# Fitting a nanobody to the loops of a copper-binding protein

How can one binding surface accommodate a positive charge, a negative charge, exposed backbone and a scattering of small nonpolar side chains? That is the problem posed by this loop site on a plastocyanin/azurin family copper-binding protein from Burkholderiaceae. Nonpolar groups favor burial, while polar groups need new partners for any water they give up.

Target sequence: MQGHMQTQTQSPNAAVIRNFMFMPMAMTVKAGSTVTWKNLDGEPHTVVNDAGMFRSAALDQNDTYQFRFDKPGIYKIFCGIHPNMKQTITVQ

Starting nanobody: QVQLQESGGGLVQPGGSLRLSCAASGTISSFSIMGWYRQAPGKERELVANIYYDGLAFYAESVEGRFTISRDNVKNTLYLQMNSLKPEDTAMYYCRDFYSNSWGQGTQVTVSS

Predicted starting complex, target first:
């Protein structure tokens, strides 16, 4: 039956930060969805929208941040500590 | 290249207050995010609060409402105002600049009757 044989796939609204990268670097979610980021690196990272709509606390290893995307659009994300780390979230 | 020095720790009774300072020398980026960590004996170091260059601050649940982080970007100094101190706040407190990955050497806070 359905059980613990499920692979380790991420949910559609989940992202991770690993190896100084947002994974996936591009994702699409429905309006009204909450996205969860989890930092898997030993180094701290932040989740920052480049338009200034939100910023996370510093996330140590295994810390999470969540944000609900109510309005359709394209949202550019970066790490405020490591600004070359980028992600794009499309909300539709 | 960034050097950090904490001060303001000490012995205080429960319910008391302390103000920690962290002086930064060297070049501080406008991307600087700074924070306070603490480490109690036998525990892992934990983030207490962090603050963005423009002053947006975040707090651990255990200190929210009692502690206030602030920064003076002219003096390059980070502060932690600690009110309503509890024995569980006893720890070595460390200043960190995340962008340069720099740490201070710590200042001891002891809350004891």
């Amino acid at each position: 039956m359905q059980g613990h044989m499920q692979t380790q796939t991420q949910s559609p609204n989940a992202a991770v930060i690993r190896n100084f990268m947002f994974m996936p670097m591009a994702m699409t979610v429905k309006a009204g969805s909450t996205v969860t980021w989890k930092n898997l690196d030993g180094e701290p990272h932040t989740v920052v929208n480049d338009a200034g709509m939100f910023r996370s606390a510093a996330l140590d290893q295994n810390d999470t941040y969540q944000f609900r995307f109510d309005k359709p659009g394209i949202y550019k994300i970066f790490c405020g500590i490591h600004p070359n780390m980028k992600q794009t979230i499309t909300v539709q | 290249q960034v050097q950090l020095q904490e001060s303001g720790g000490g012995l205080v009774q429960p319910g008391g207050s302390l103000r920690l300072s962290c002086a930064a020398s060297g070049t501080i980026s406008s991307f600087s995010i700074m924070g306070w960590y603490r480490q109690a004996p036998g525990k892992e170091r934990e983030l207490v609060a962090n603050i963005y260059y423009d002053g947006l601050a975040f707090y651990a649940e255990s200190v929210e409402g009692r502690f206030t982080i602030s920064r003076d970007n002219v003096k390059n100094t980070l502060y932690l105002q600690m009110n309503s101190l509890k024995p569980e706040d006893t720890a070595m407190y460390y200043c960190r600049d995340f962008y340069s990955n720099s740490w201070g050497q710590g200042t001891q806070v002891t809350v004891s009757s």

The structures and binding effects described here are all inferred by computation, and none is measured. Residues are numbered sequentially along each chain, not by an antibody scheme. Substitutions are always in the binder, and the target's residues are labelled as such. Each trial modifies the running best, initially the starting nanobody, and is compared with it.

## Trial 1: Y52Q + Y99V

Y52Q + Y99V is predicted to impair binding severely. In CDR2, Y52 lies against target V48 and R55 and hydrogen-bonds to the backbone of target S56, while Y99 in CDR3 only grazes target I81 and P83. The variant cannot be placed reliably. Losing the more engaged ring is the likelier cause, but the pair does not prove it.

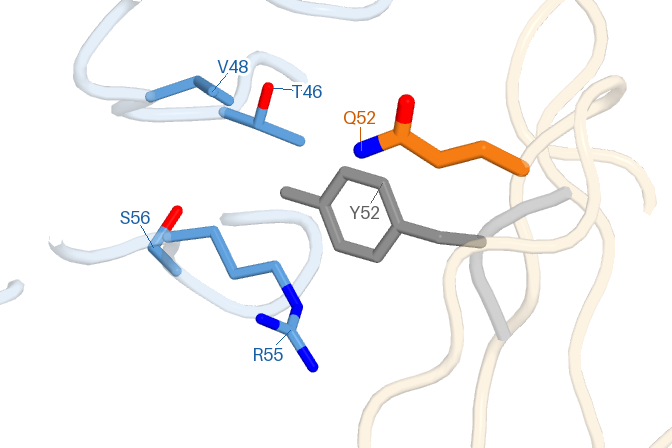
Y52Q beside target T46, V48, R55 and S56, with the old side chain gray, the new one orange and target residues blue. Dashes in these pictures mark polar contacts in a single prediction; only those that persist from model to model count as bonds in the text.

## Trial 2: Y52F

With Y52F alone, predicted affinity falls sharply. Phenylalanine keeps the ring but lacks the hydroxyl, and no dependable binding geometry emerges. This suggests that the hydrogen bond to the target S56 backbone helps locate the binder.

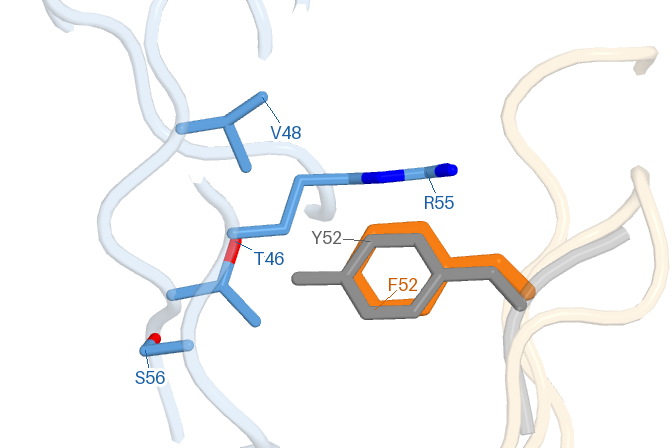
Y52F with target T46, V48, R55 and S56.

## Trial 3: Y52F + F58Y

Y52F + F58Y ranks far lower. F58, also in CDR2, normally covers target S56 and A57. The complex is again uncertain, so a hydroxyl added at 58 does not appear to replace the one removed at 52.

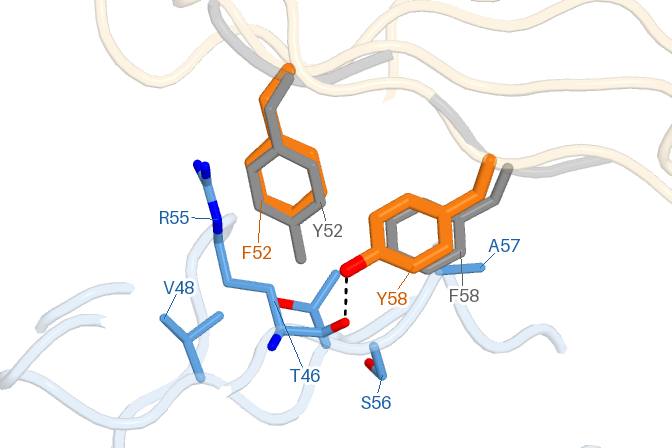
Y52F + F58Y near target T46, V48, R55, S56 and A57.

## Trial 4: F98P

The predicted effect of F98P is strongly negative. In CDR3, F98 touches target P44, A58 and I81. Proline keeps P44 and I81 but misses A58, perhaps because it is too short. Elsewhere, Y52 loses target V48, although binder R96 gains a salt bridge to target D60.

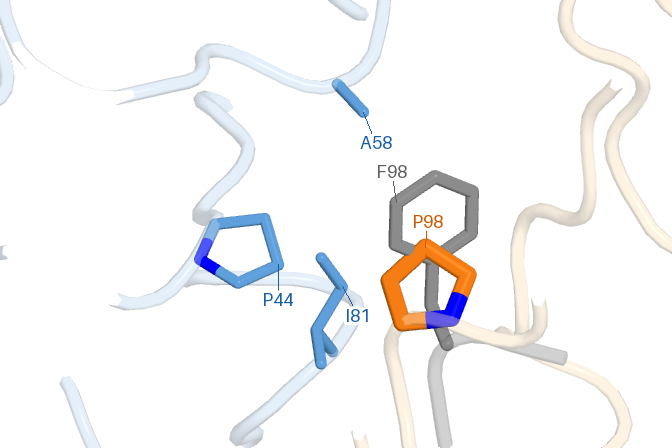
F98P among target P44, A58 and I81.

## Trial 5: F58V

F58V underperforms badly in silico. Valine still touches target S56 and A57. Binder I33 gains target I81 and the R96 salt bridge appears, while binder N50 stops packing against target A58. A smaller side chain may cover the loop less well, but these contacts do not explain so large a drop.

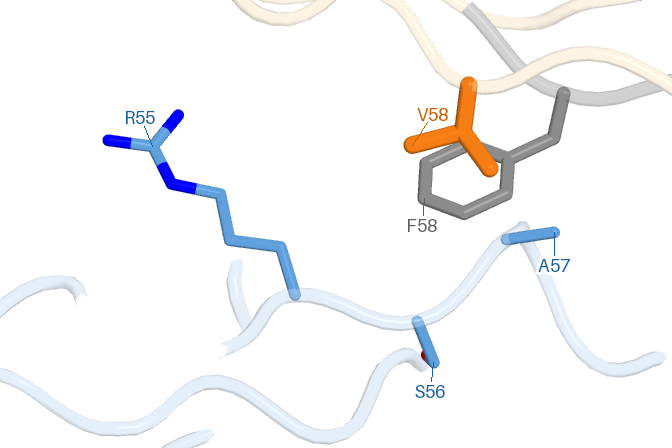
F58V alongside target R55, S56 and A57.

## Trial 6: I33W

Predicted affinity falls steeply with I33W. In CDR1, I33 rests on target G80, and the tryptophan variant finds no convincing placement. Glycine allows a close approach to the backbone, which probably leaves no room for an indole.

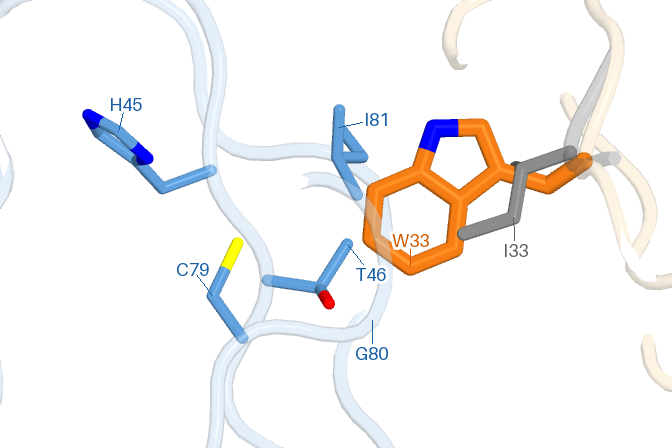
I33W laid onto the earlier pose, with target H45, T46, C79, G80 and I81.

## Trial 7: F31A + N50I

F31A + N50I ranks much lower. F31 in CDR1 merely brushes target G80, whereas N50 in CDR2 contacts target A57 and A58 and hydrogen-bonds to the A58 backbone. Isoleucine cannot supply that bond. This may be why the complex becomes ill-defined, though F31A could contribute.

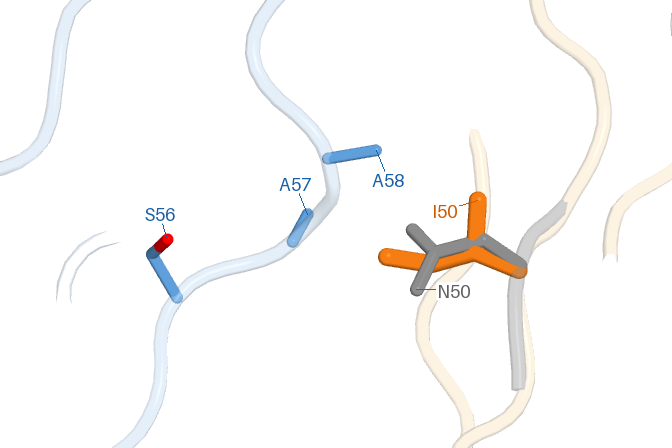
N50I laid onto the earlier pose, with target S56, A57 and A58.

## Trial 8: D54Y + L56M

D54Y + L56M is predicted to impair binding greatly. Both CDR2 positions engage target R55, D54 through a salt bridge and L56 through packing. The variant has no trustworthy placement. Removing the arginine's counter-charge is a plausible cause, but the more flexible methionine may also matter.

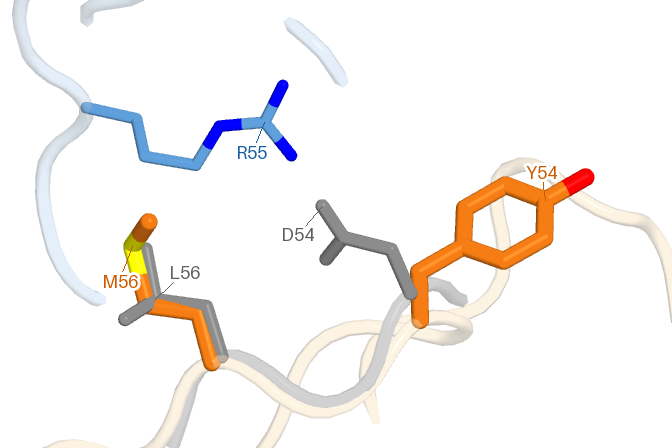
D54Y + L56M around target R55.

## Trial 9: F58I + F98L

F58I + F98L is predicted to improve binding and becomes the running best. Each aliphatic side chain keeps the partners of the ring it replaces: target S56 and A57 for I58, and target P44, A58 and I81 for L98.

Around them, Y52 gains a hydrogen bond to target T46, I33 reaches target I81, and R96 pairs with target D60. Framework Y37 loses its hydrogen bond to target D60, and N50 its packing on target A58. The smaller side chains may let the binder settle more closely. The I33 and R96 gains also accompany F98P and F58V, so they are not sufficient.

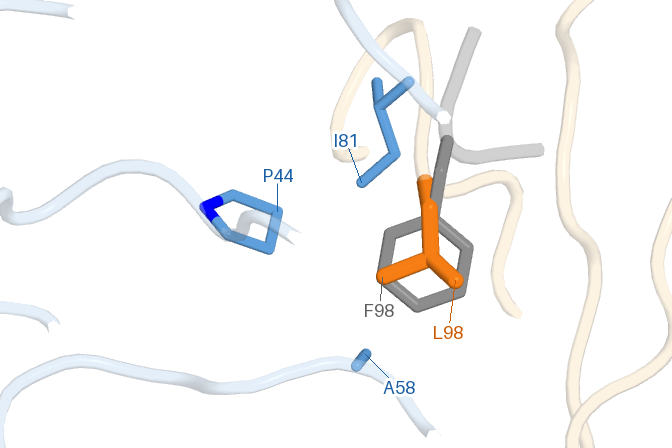
F98L among target P44, A58 and I81.

## Trial 10: D54H + L98V

The predicted effect of D54H + L98V is large and negative. Histidine removes the charge facing target R55, and valine shortens the side chain spanning target P44, A58 and I81. Either could explain why no reliable complex is obtained.

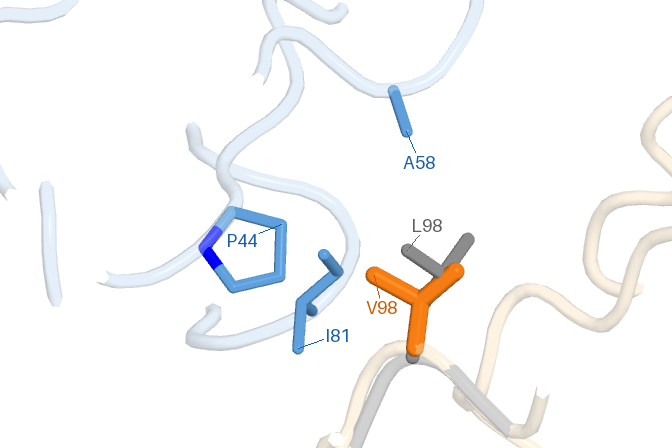
L98V laid onto the earlier pose, with target P44, A58 and I81.

## Trial 11: Y52P

Y52P ranks far below the running best. Y52 now packs against target T46, V48 and R55 and hydrogen-bonds to target T46 and the S56 backbone. Proline offers neither ring surface of that size nor a hydroxyl, and may distort CDR2. The binder's position becomes uncertain.

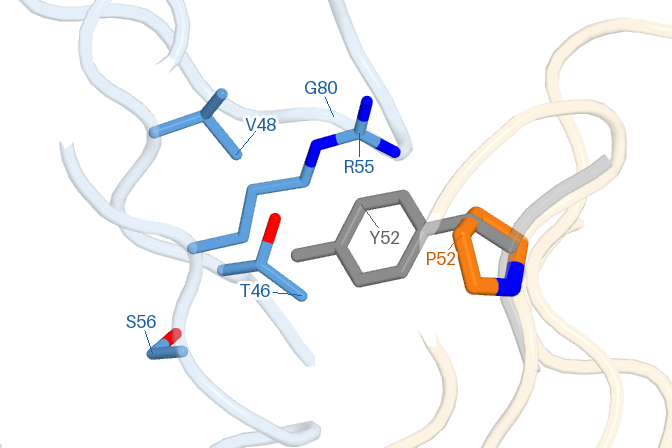
Y52P laid onto the earlier pose, with target T46, V48, R55, S56 and G80.

## Trial 12: Y52F

On this background, Y52F lowers predicted affinity, though less drastically than before. The ring still lies on target V48 and R55, but loses target T46 and the bond to the S56 backbone. Since only the hydroxyl is removed, this is the clearest evidence of its value.

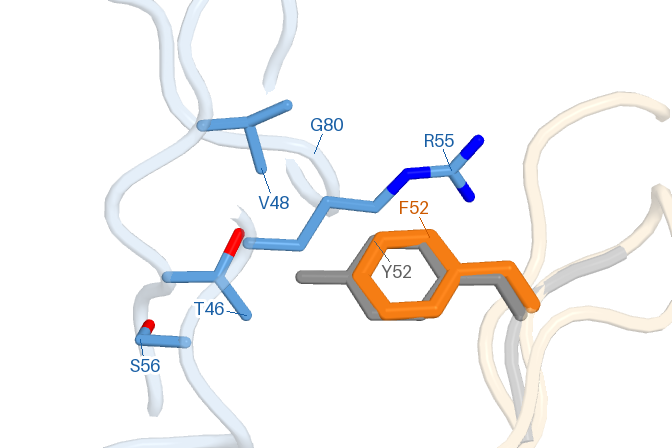
Y52F with target T46, V48, R55, S56 and G80.

## Trial 13: N50W + I58N

N50W + I58N underperforms by a wide margin in silico. A bulky ring replaces the amide bonded to the target A58 backbone, and a polar amide replaces the nonpolar cover on target S56 and A57. No clear binding mode results, and the two effects cannot be separated.

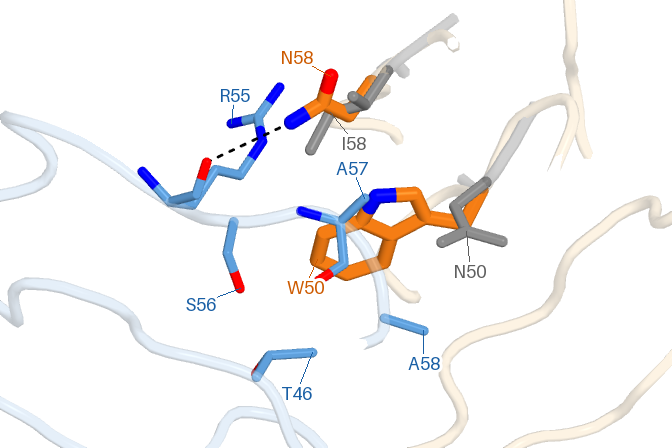
N50W + I58N near target T46, R55, S56, A57 and A58.

## Trial 14: L98F

Reverting with L98F makes predicted affinity fall sharply. Phenylalanine touches the same target residues, P44, A58 and I81, so the contacts do not explain the loss, and leucine may simply fit better. This isolates the value of L98 when I58 is present, but does not show whether I58 itself helps.

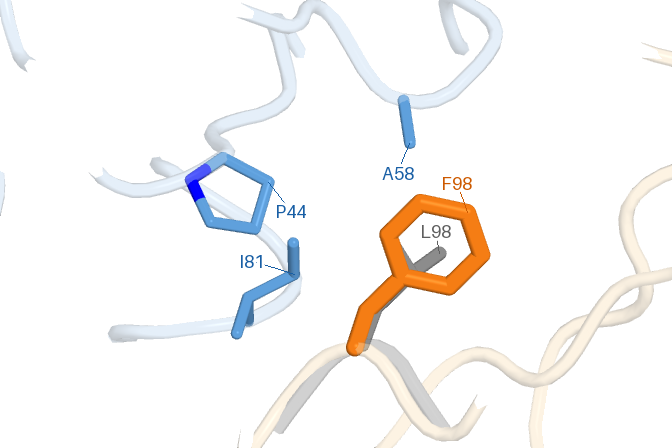
L98F among target P44, A58 and I81.

## Trial 15: I33T + Y99F

I33T + Y99F ranks lower. In the running best, I33 and Y99 both contact target I81, but the variant docks differently. T33 meets target P24, while F99 lies on target A26 and uses its backbone to hydrogen-bond with target T28. The pair may loosen the hold around target I81, and the new contacts apparently do not compensate.

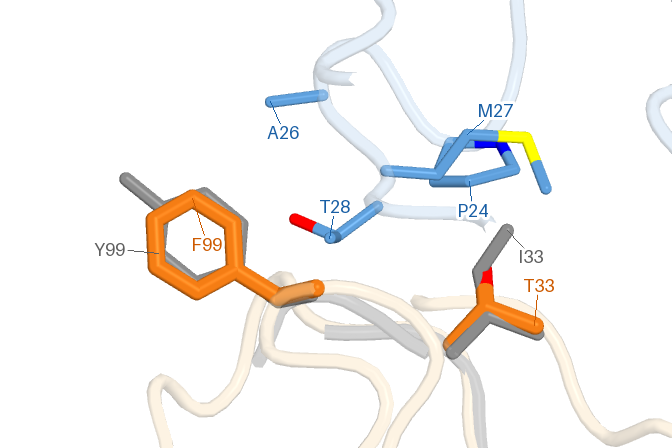
I33T + Y99F with the old binder laid onto the new pose, showing target P24, A26, M27 and T28.

## Trial 16: F31Y

F31Y outperforms the running best in silico and replaces it. By now F31 rests on target P83, and tyrosine keeps that contact. Aromatic rings pack well on proline, and a hydroxyl may suit a partly exposed position. No new hydrogen bond to the target appears, so the reason for the gain is uncertain.

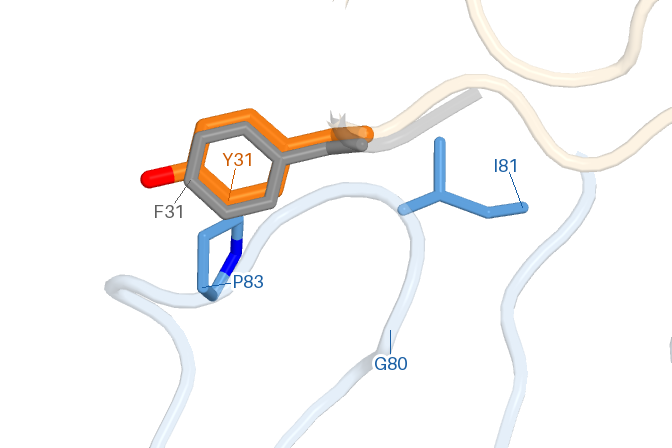
F31Y beside target G80, I81 and P83.

## Trial 17: D54L + I58P

D54L + I58P is predicted to impair binding heavily. The salt bridge to target R55 disappears, and L54 finds no lasting partner. P58 keeps target A57 but loses target S56. Both losses probably matter, and proline may also strain the binder's backbone.

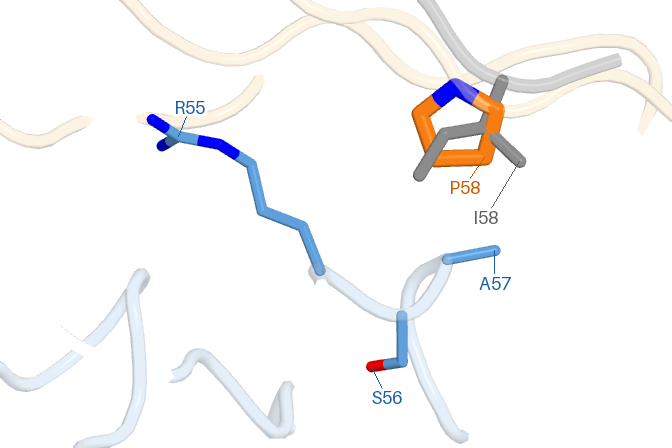
D54L + I58P near target R55, S56 and A57.

## The final design

The best design overall comes from trial 16 and carries F31Y + F58I + F98L. Its predicted binding ranks far above that of the start, and its interface is modelled with confidence.

Final sequence: QVQLQESGGGLVQPGGSLRLSCAASGTISSYSIMGWYRQAPGKERELVANIYYDGLAIYAESVEGRFTISRDNVKNTLYLQMNSLKPEDTAMYYCRDLYSNSWGQGTQVTVSS

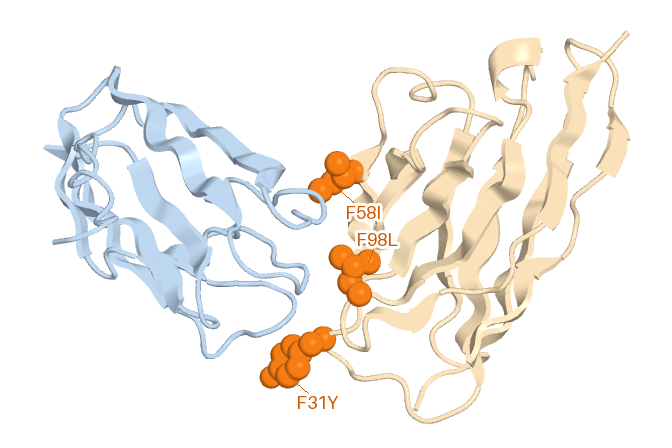
The whole final complex, with the target pale blue, the binder pale orange and side chains that differ from the start as orange spheres.

## What this target wants from a binder

The predictions favor precise polar partners in CDR2. Position 52 wants tyrosine, with its ring on target V48 and R55 and its hydroxyl reaching target T46 and the S56 backbone. N50 bonds to the target A58 backbone, D54 and L56 engage target R55, and R96 in CDR3 pairs with target D60. Keeping these looks sensible, although 50, 54 and 56 are changed only in pairs and 96 is untested.

On the nonpolar surfaces, the predictions favor moderate size. Leucine at 98 spans target P44, A58 and I81, and works with isoleucine at 58 over target S56 and A57. I33 fits against target G80 and I81, Y99 also meets target I81, and tyrosine at 31 suits target P83.

The changes to avoid, by these predictions, are removing the hydroxyl at 52, crowding position 33 and shrinking 58 or 98 too far. Every variant that introduces proline or removes the charge at 54 also ranks far lower. Similar contacts can hide very different predicted affinities, so shape deserves as much attention as the choice of partner.